Antibody Fv variants against an RNA polymerase sigma factor protein

The target was an RNA polymerase sigma factor 70 region 4 type 2 domain-containing protein from Verrucomicrobiae.

Target sequence: MAAAEWLSNLVDTTGHPPLLERLFTESAGDLTRYFARRHGGDEGVQDLVQQTFLEMARGLRDGKTPKCARGYLFGIARHLSQAAWSRGAREKTVPFEAAADVPAPDDDDRVEAARQTIAALQPIQREILDLRFAQGLSYAEIAEALSIPIGTVRSRLHHAVAEVRHRLKHEIDP

Starting Fv, numbered sequentially along each chain: VH: QVQLQESGPGLVKPSETLSLTCTVSGFSLRYSILHWVRQAPGKGLEWLGVIVTYIGSSYNTPFTSRLTISVDTSKNQFSLKLSSVTAADTAVYYCARDILLSFDHWGQGTLVTVSS VL: EIVLTQSPDFQSVTPKEKVTITCRASQSVKKSLHWYQQKPDQSPKLLIKHTSELHSGIPSRFSGSGSGTDFTLTINSLEAEDAATYYCQQSRNGSLTFGQGTKLEIK

Structure prediction before any mutation:
Amino acid sequence: MAAAEWLSNLVDTTGHPPLLERLFTESAGDLTRYFARRHGGDEGVQDLVQQTFLEMARGLRDGKTPKCARGYLFGIARHLSQAAWSRGAREKTVPFEAAADVPAPDDDDRVEAARQTIAALQPIQREILDLRFAQGLSYAEIAEALSIPIGTVRSRLHHAVAEVRHRLKHEIDP
Amino acid sequence: QVQLQESGPGLVKPSETLSLTCTVSGFSLRYSILHWVRQAPGKGLEWLGVIVTYIGSSYNTPFTSRLTISVDTSKNQFSLKLSSVTAADTAVYYCARDILLSFDHWGQGTLVTVSS
Amino acid sequence: EIVLTQSPDFQSVTPKEKVTITCRASQSVKKSLHWYQQKPDQSPKLLIKHTSELHSGIPSRFSGSGSGTDFTLTINSLEAEDAATYYCQQSRNGSLTFGQGTKLEIK
Repeated sequence: MAAAEWLSNLVDTTGHPPLLERLFTESAGDLTRYFARRHGGDEGVQDLVQQTFLEMARGLRDGKTPKCARGYLFGIARHLSQAAWSRGAREKTVPFEAAADVPAPDDDDRVEAARQTIAALQPIQREILDLRFAQGLSYAEIAEALSIPIGTVRSRLHHAVAEVRHRLKHEIDP
Repeated sequence: QVQLQESGPGLVKPSETLSLTCTVSGFSLRYSILHWVRQAPGKGLEWLGVIVTYIGSSYNTPFTSRLTISVDTSKNQFSLKLSSVTAADTAVYYCARDILLSFDHWGQGTLVTVSS
Repeated sequence: EIVLTQSPDFQSVTPKEKVTITCRASQSVKKSLHWYQQKPDQSPKLLIKHTSELHSGIPSRFSGSGSGTDFTLTINSLEAEDAATYYCQQSRNGSLTFGQGTKLEIK
């Protein structure tokens, strides 16, 4: 992606060129999908991706040494998404949860049932499942992204998976 | 809506300093990449410089001794100062927002004439 | 310094025709080349970003192609409102330059 070239130039002035280049290569696509799911696939998604990497670059320049760089990057993305969603709500835009329920034309009943089950979860359960299974973050990376202890990550994932299992069982066995 | 708007005096005397302000709305200046571009009458586009808020700035080589770009995030403004102007600096001056290496929004432009 | 050279400088065109504008860079800019449209007394407007990505709200009759040093903007079926000056811009390595412009007029 052409955006990595300007970021590398900025990173040369910050002293962290290899880390930011790796993060961009590995995570820019995942970040684009992350923001698109939360805010729709519009032009504002590219702005949010840019802001995420600029804030990461500033933190590294200022001496930040995150334990999990990718987890820290997604922590930044999460805060920017929350801020953008709050601004949209004050401007009476469609809420994130409503946009996440847009139906797909796929006729696979199991895929549709899983989507409906995940949409019915509480926001905190939905978020941690997304980070773990859609974004592929490790438990340590999720702990960094959410600013919670790793033991809390384990228990929240356990409960979220159990809730999905419970809802799917009842939806299949009416 | 993303908007940028240039303002400043339309007439500047030779040897003085040209000062322009770009006022923005619809996006945060906290982590933004913002450019100044100018266009002499009947001529093409000329890039002047860029500022990345809280990170740094870079200027086109012919302007490094005369150009300063600054930002005030509390006022949603960024500014251009070009010192020691001559008639060759007569142009329409644009501010523009950079998103991933392209300029997705431009101000309407302001004409600055350098004349006695 | 990377110099961008556009061809042609000027072209008089008929509506409905296919129009091709080229941009040649003095050094490789990989895919970091963008196209703008400027109508008289108006600000430039982004058309194509990163060689071939159509910007939001731009009609599908516009397309871009190329890589490295040779790039093309294509207007598949010209409309009267496409009369304008077109600029390419490169952004490799934090250096920014524009081509000299290509003016399209309607016959």

None of these antibodies was made or assayed, so all structures and outcomes are predictions.

1. Heavy-chain I33D+I55Y ranked far lower than the starting design. Heavy-chain Ile33, in CDR-H1, had rested against target Trp6, Gln50 and Leu54, while Ile55, in CDR-H2, had only grazed target Leu10, Leu54 and Arg61. The variant could not be placed reliably on the target. Burying a carboxylate among largely nonpolar neighbors was probably costly, although the bulkier tyrosine may also have contributed. Neither substitution was kept.

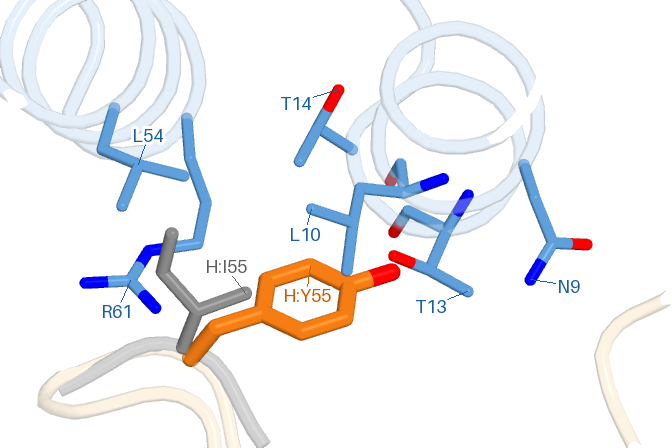
Heavy-chain I55Y laid onto the earlier design's pose near target Leu10, Leu54 and Arg61, with the old side chain gray, the new one orange and target residues blue. Only one of the repeated predictions is pictured each time, with dashes for its possible hydrogen bonds; the text follows the consensus of the predictions, so the two can differ.

2. Heavy-chain S32Q was predicted to improve binding and became the best design so far. The CDR-H1 serine had made only marginal contact with target Leu54, whereas the longer glutamine formed a hydrogen bond to target Asp47. Heavy-chain Ile55 also settled against target Leu54, and heavy-chain Arg30 no longer sat near the like charge of target Arg58. The gain plausibly came from an amide that could reach the carboxylate, helped by reduced repulsion.

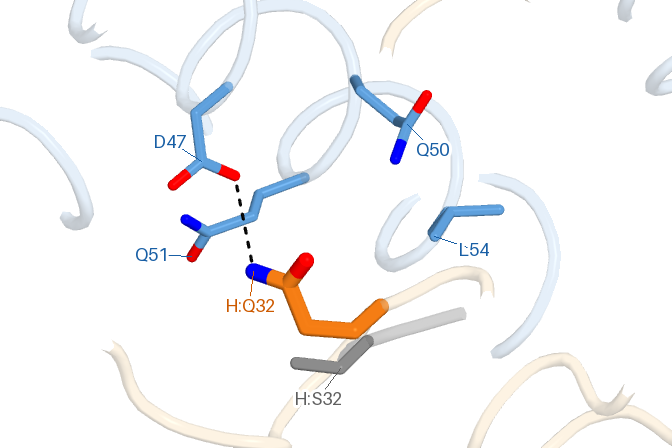
Heavy-chain S32Q with target Asp47, Gln50, Gln51 and Leu54.

3. With heavy-chain I33N+V50M, computed binding went down sharply, and the pair was dropped. Heavy-chain Val50, in CDR-H2, had had no consistent target contact, while Ile33 had lain against target Trp6, Gln50 and Leu54. No dependable complex emerged. As in variant 1, a polar residue had replaced that isoleucine, suggesting a need for a hydrophobic side chain there, but neither variant changed it alone.

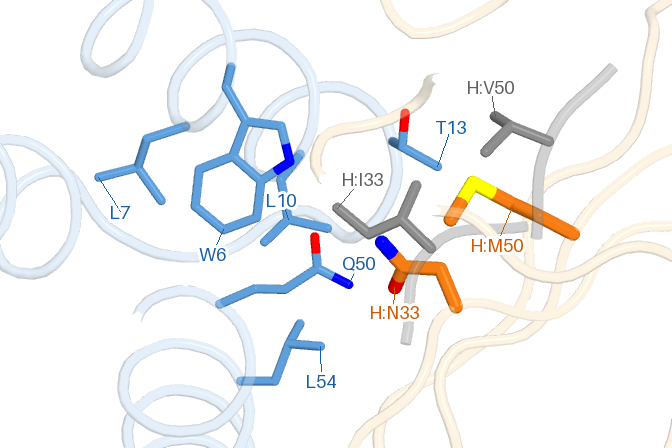
Heavy-chain I33N+V50M with target Trp6, Leu10, Gln50 and Leu54.

4. Heavy-chain I99L, in CDR-H3, gave a predicted loss and was not kept. The isoleucine had leaned on target Gln46 and Asp47, whereas the leucine touched Gln46 and Gln50. Heavy-chain Tyr54 also lost its backbone hydrogen bond to target Arg61. Isoleucine and leucine differ in where they branch, so this site appeared sensitive to shape even when size and hydrophobicity were preserved.

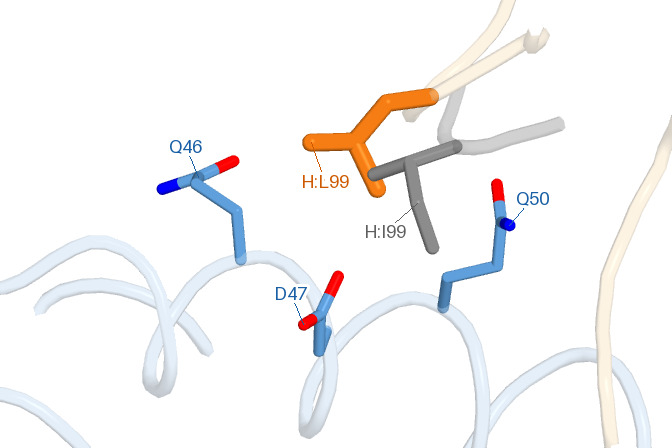
Heavy-chain I99L beside target Gln46, Asp47 and Gln50.

5. Heavy-chain D98N + light-chain S91G left computed binding about the same and was not carried forward. Heavy-chain residue 98, in CDR-H3, bonded to target Gln50 through its backbone, which asparagine could do as well as aspartate. In CDR-L3, the new glycine made a backbone hydrogen bond to target Asn9, Arg92 came against target Glu5, and Asn93 bonded to target Ser8. Heavy-chain Leu100 lost contact with target Ala3. The added light-chain contacts thus brought no net benefit.

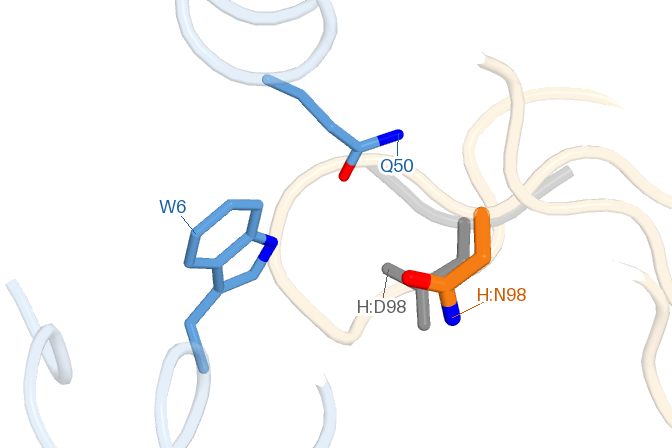
Heavy-chain D98N with target Trp6 and Gln50.

6. Heavy-chain R97T was predicted to impair binding severely and was rejected. The CDR-H3 arginine had formed a salt bridge with target Asp47, and without it the antibody's placement became uncertain. Threonine has neither the reach nor the positive charge to replace that interaction. Because the substitution stood alone, it pointed to this arginine as an anchor of the interface.

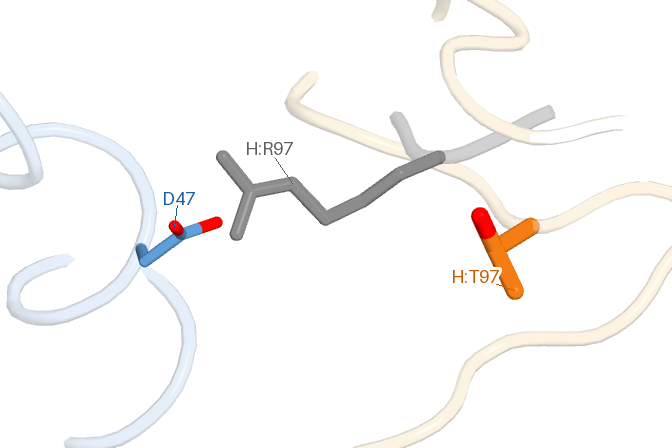
Heavy-chain R97T with target Asp47.

7. Heavy-chain R97Y+D98Y produced a large predicted loss, and the best design so far stayed unchanged. These CDR-H3 positions had supplied the salt bridge to target Asp47 and a backbone hydrogen bond to target Gln50. The variant had no trustworthy bound arrangement. Given variant 6, removing the arginine could have been enough, so the effect of the neighboring tyrosine remained unknown.

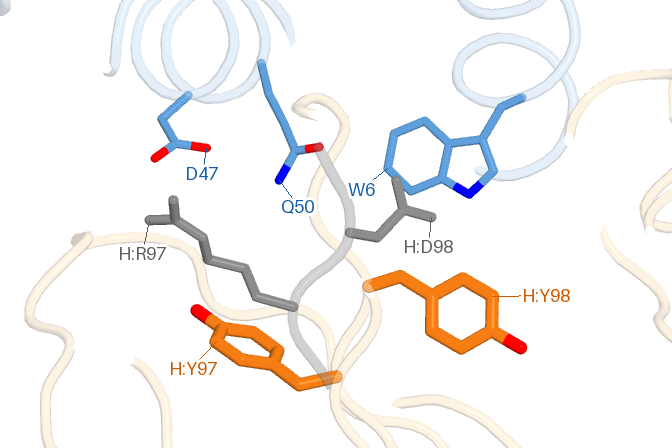
Heavy-chain R97Y+D98Y near target Trp6, Asp47 and Gln50.

8. Heavy-chain Y31F ranked higher and joined S32Q in the best design so far. Both rings at this CDR-H1 position lay along target Gln51, Leu54, Glu55 and Arg58, so that packing did not need the hydroxyl. Elsewhere, heavy-chain Leu100 exchanged contact with target Ala3 for Trp6, while heavy-chain Ile33 and Tyr54 lost their packing against target Trp6 and Arg58, respectively. Phenylalanine may have been easier to bury, but the contacts did not clearly explain the gain.

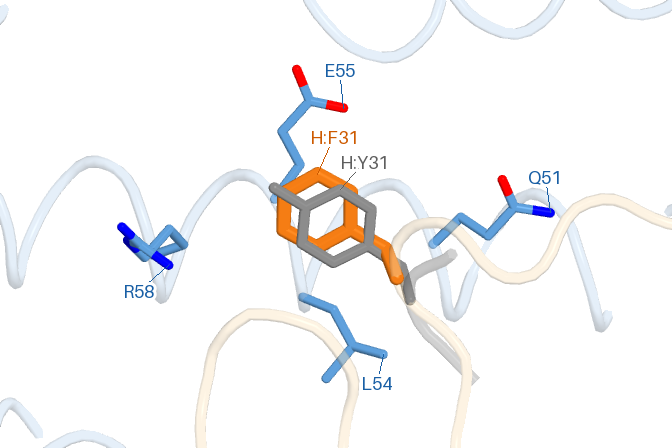
Heavy-chain Y31F alongside target Gln51, Leu54, Glu55 and Arg58.

9. Heavy-chain G26D+Y54R made little difference to predicted binding and was set aside. In CDR-H1, the glycine's backbone hydrogen bond to target Arg87 disappeared, and the aspartate found no steady partner. In CDR-H2, the arginine kept the tyrosine's backbone bond to target Arg58 but not the one to Arg61. A new salt bridge between heavy-chain Arg30 and target Glu55 may have offset these losses.

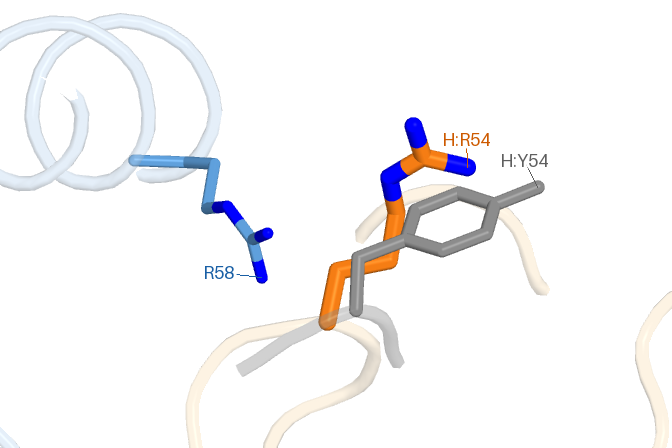
Heavy-chain Y54R with target Arg58.

10. Light-chain R92D ranked about level with the best design so far and was not adopted. The CDR-L3 arginine had lain against target Glu5 and formed a salt bridge with it, whereas the aspartate put a like charge nearby. The contacts alone would have suggested a loss. Possibly water screened this charge pair enough to make it unimportant.

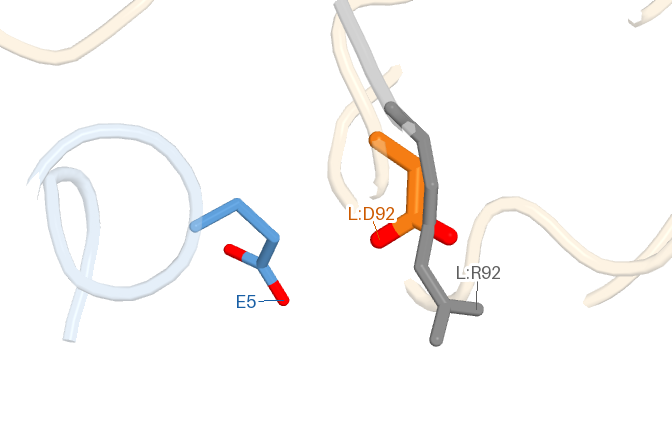
Light-chain R92D with target Glu5.

11. Computed binding held roughly steady with heavy-chain L100T, which was not retained. The CDR-H3 leucine had contacted target Trp6 and Gln46, while the smaller threonine touched target Ala3. The backbone hydrogen bond to target Gln50 survived. Heavy-chain Ile33 regained contact with target Trp6 and heavy-chain Leu101 met target Ala2, which may have compensated for the lost bulk.

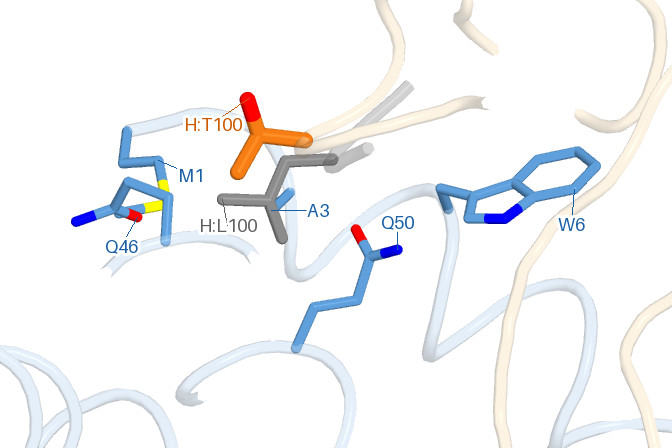
Heavy-chain L100T among target Ala3, Trp6, Gln46 and Gln50.

12. Heavy-chain S58K+L101E brought a predicted gain and became the best design so far. In CDR-H3, Leu101 had rested on target Glu5 and Trp6. The glutamate lay against target Ala2 and Trp6 and accepted a hydrogen bond from the backbone of Ala3. In CDR-H2, Ser58 had had no steady contact, and the lysine only brushed target Asn9 and Leu10. Heavy-chain Ile33, Val50 and Val52 gained packing against target Trp6, Leu10 and Val11, respectively. A carboxylate suits the exposed backbone NH groups of an N-terminal loop, but the added packing could also have mattered, and neither substitution was tried alone.

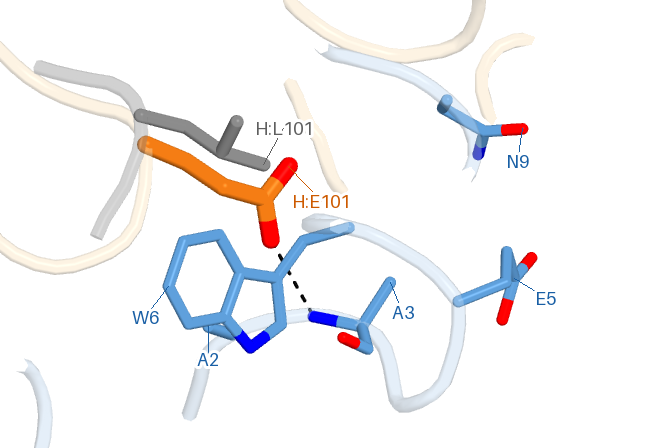
Heavy-chain L101E with target Ala2, Ala3, Glu5 and Trp6.

13. Heavy-chain I55Y+I99Y ranked much lower and was discarded. Heavy-chain Ile55 had nestled against target Thr13 and Leu54, with a backbone hydrogen bond to Arg61, and heavy-chain Ile99 had contacted target Gln46 and Asp47. No reliable binding mode was found for the variant. Crowding by the larger rings would fit variants 1 and 4, although either position or both could have been responsible.

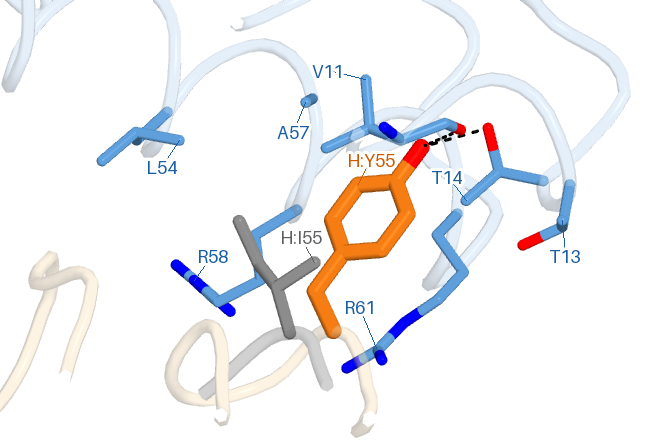
Heavy-chain I55Y near target Thr13, Leu54, Arg58 and Arg61.

14. Heavy-chain Y54S left predicted binding essentially unchanged and was not kept. The CDR-H2 serine preserved the backbone hydrogen bond to target Arg58 but lost the one to Arg61. Heavy-chain Val50, Val52 and Leu100 also lost packing against target Leu10, Val11 and Gln50, respectively, without evident cost. Together with variant 9, this suggested that the aromatic ring was dispensable at a position that bonded through its backbone.

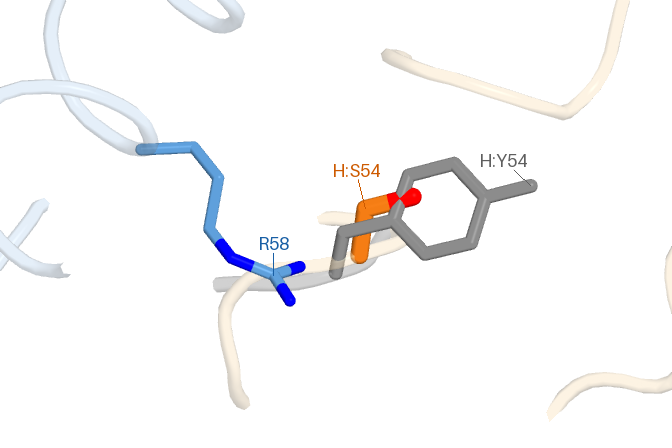
Heavy-chain Y54S with target Arg58.

The best design overall was variant 12, carrying heavy-chain Y31F+S32Q+S58K+L101E and an unchanged light chain. It ranked far higher than the starting design, and its interface was predicted with confidence.

Final sequence: VH: QVQLQESGPGLVKPSETLSLTCTVSGFSLRFQILHWVRQAPGKGLEWLGVIVTYIGSKYNTPFTSRLTISVDTSKNQFSLKLSSVTAADTAVYYCARDILESFDHWGQGTLVTVSS VL: EIVLTQSPDFQSVTPKEKVTITCRASQSVKKSLHWYQQKPDQSPKLLIKHTSELHSGIPSRFSGSGSGTDFTLTINSLEAEDAATYYCQQSRNGSLTFGQGTKLEIK

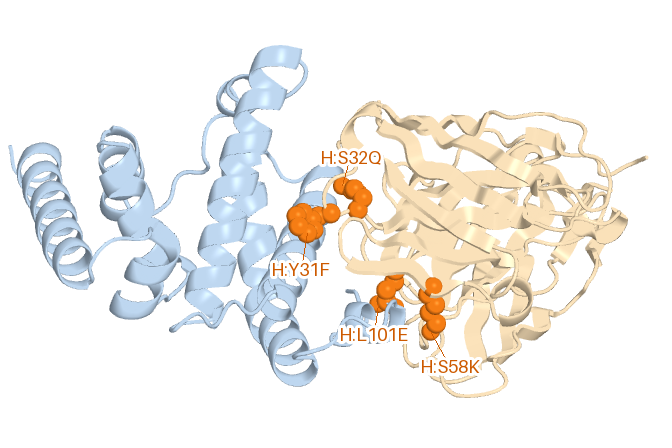
The whole final complex, with the target pale blue, the antibody pale orange and the side chains that differ from the start as orange spheres.

The predictions favored a heavy-chain interface spanning the target's N-terminal segment and its helical surface from Gln46 to Arg61. Target Asp47 was best served by a long, positive side chain at heavy-chain 97 and a glutamine hydrogen bond from heavy-chain 32. The surface around target Trp6, Leu10 and Leu54 suited nonpolar partners, including heavy-chain Phe31, Ile33 and Ile55, while heavy-chain 99 preferred isoleucine to leucine beside target Gln46 and Asp47. Heavy-chain Glu101, bonded to the target's N-terminal backbone, was favored in combination with heavy-chain Lys58. Heavy-chain 54, 98 and 100 bonded through their backbones and tolerated some other side chains, and light-chain 92 accepted a charge reversal. The predictions argued most directly against removing heavy-chain Arg97. On the evidence of paired substitutions only, they also disfavored polar residues at heavy-chain 33 and tyrosine at heavy-chain 55 or 99.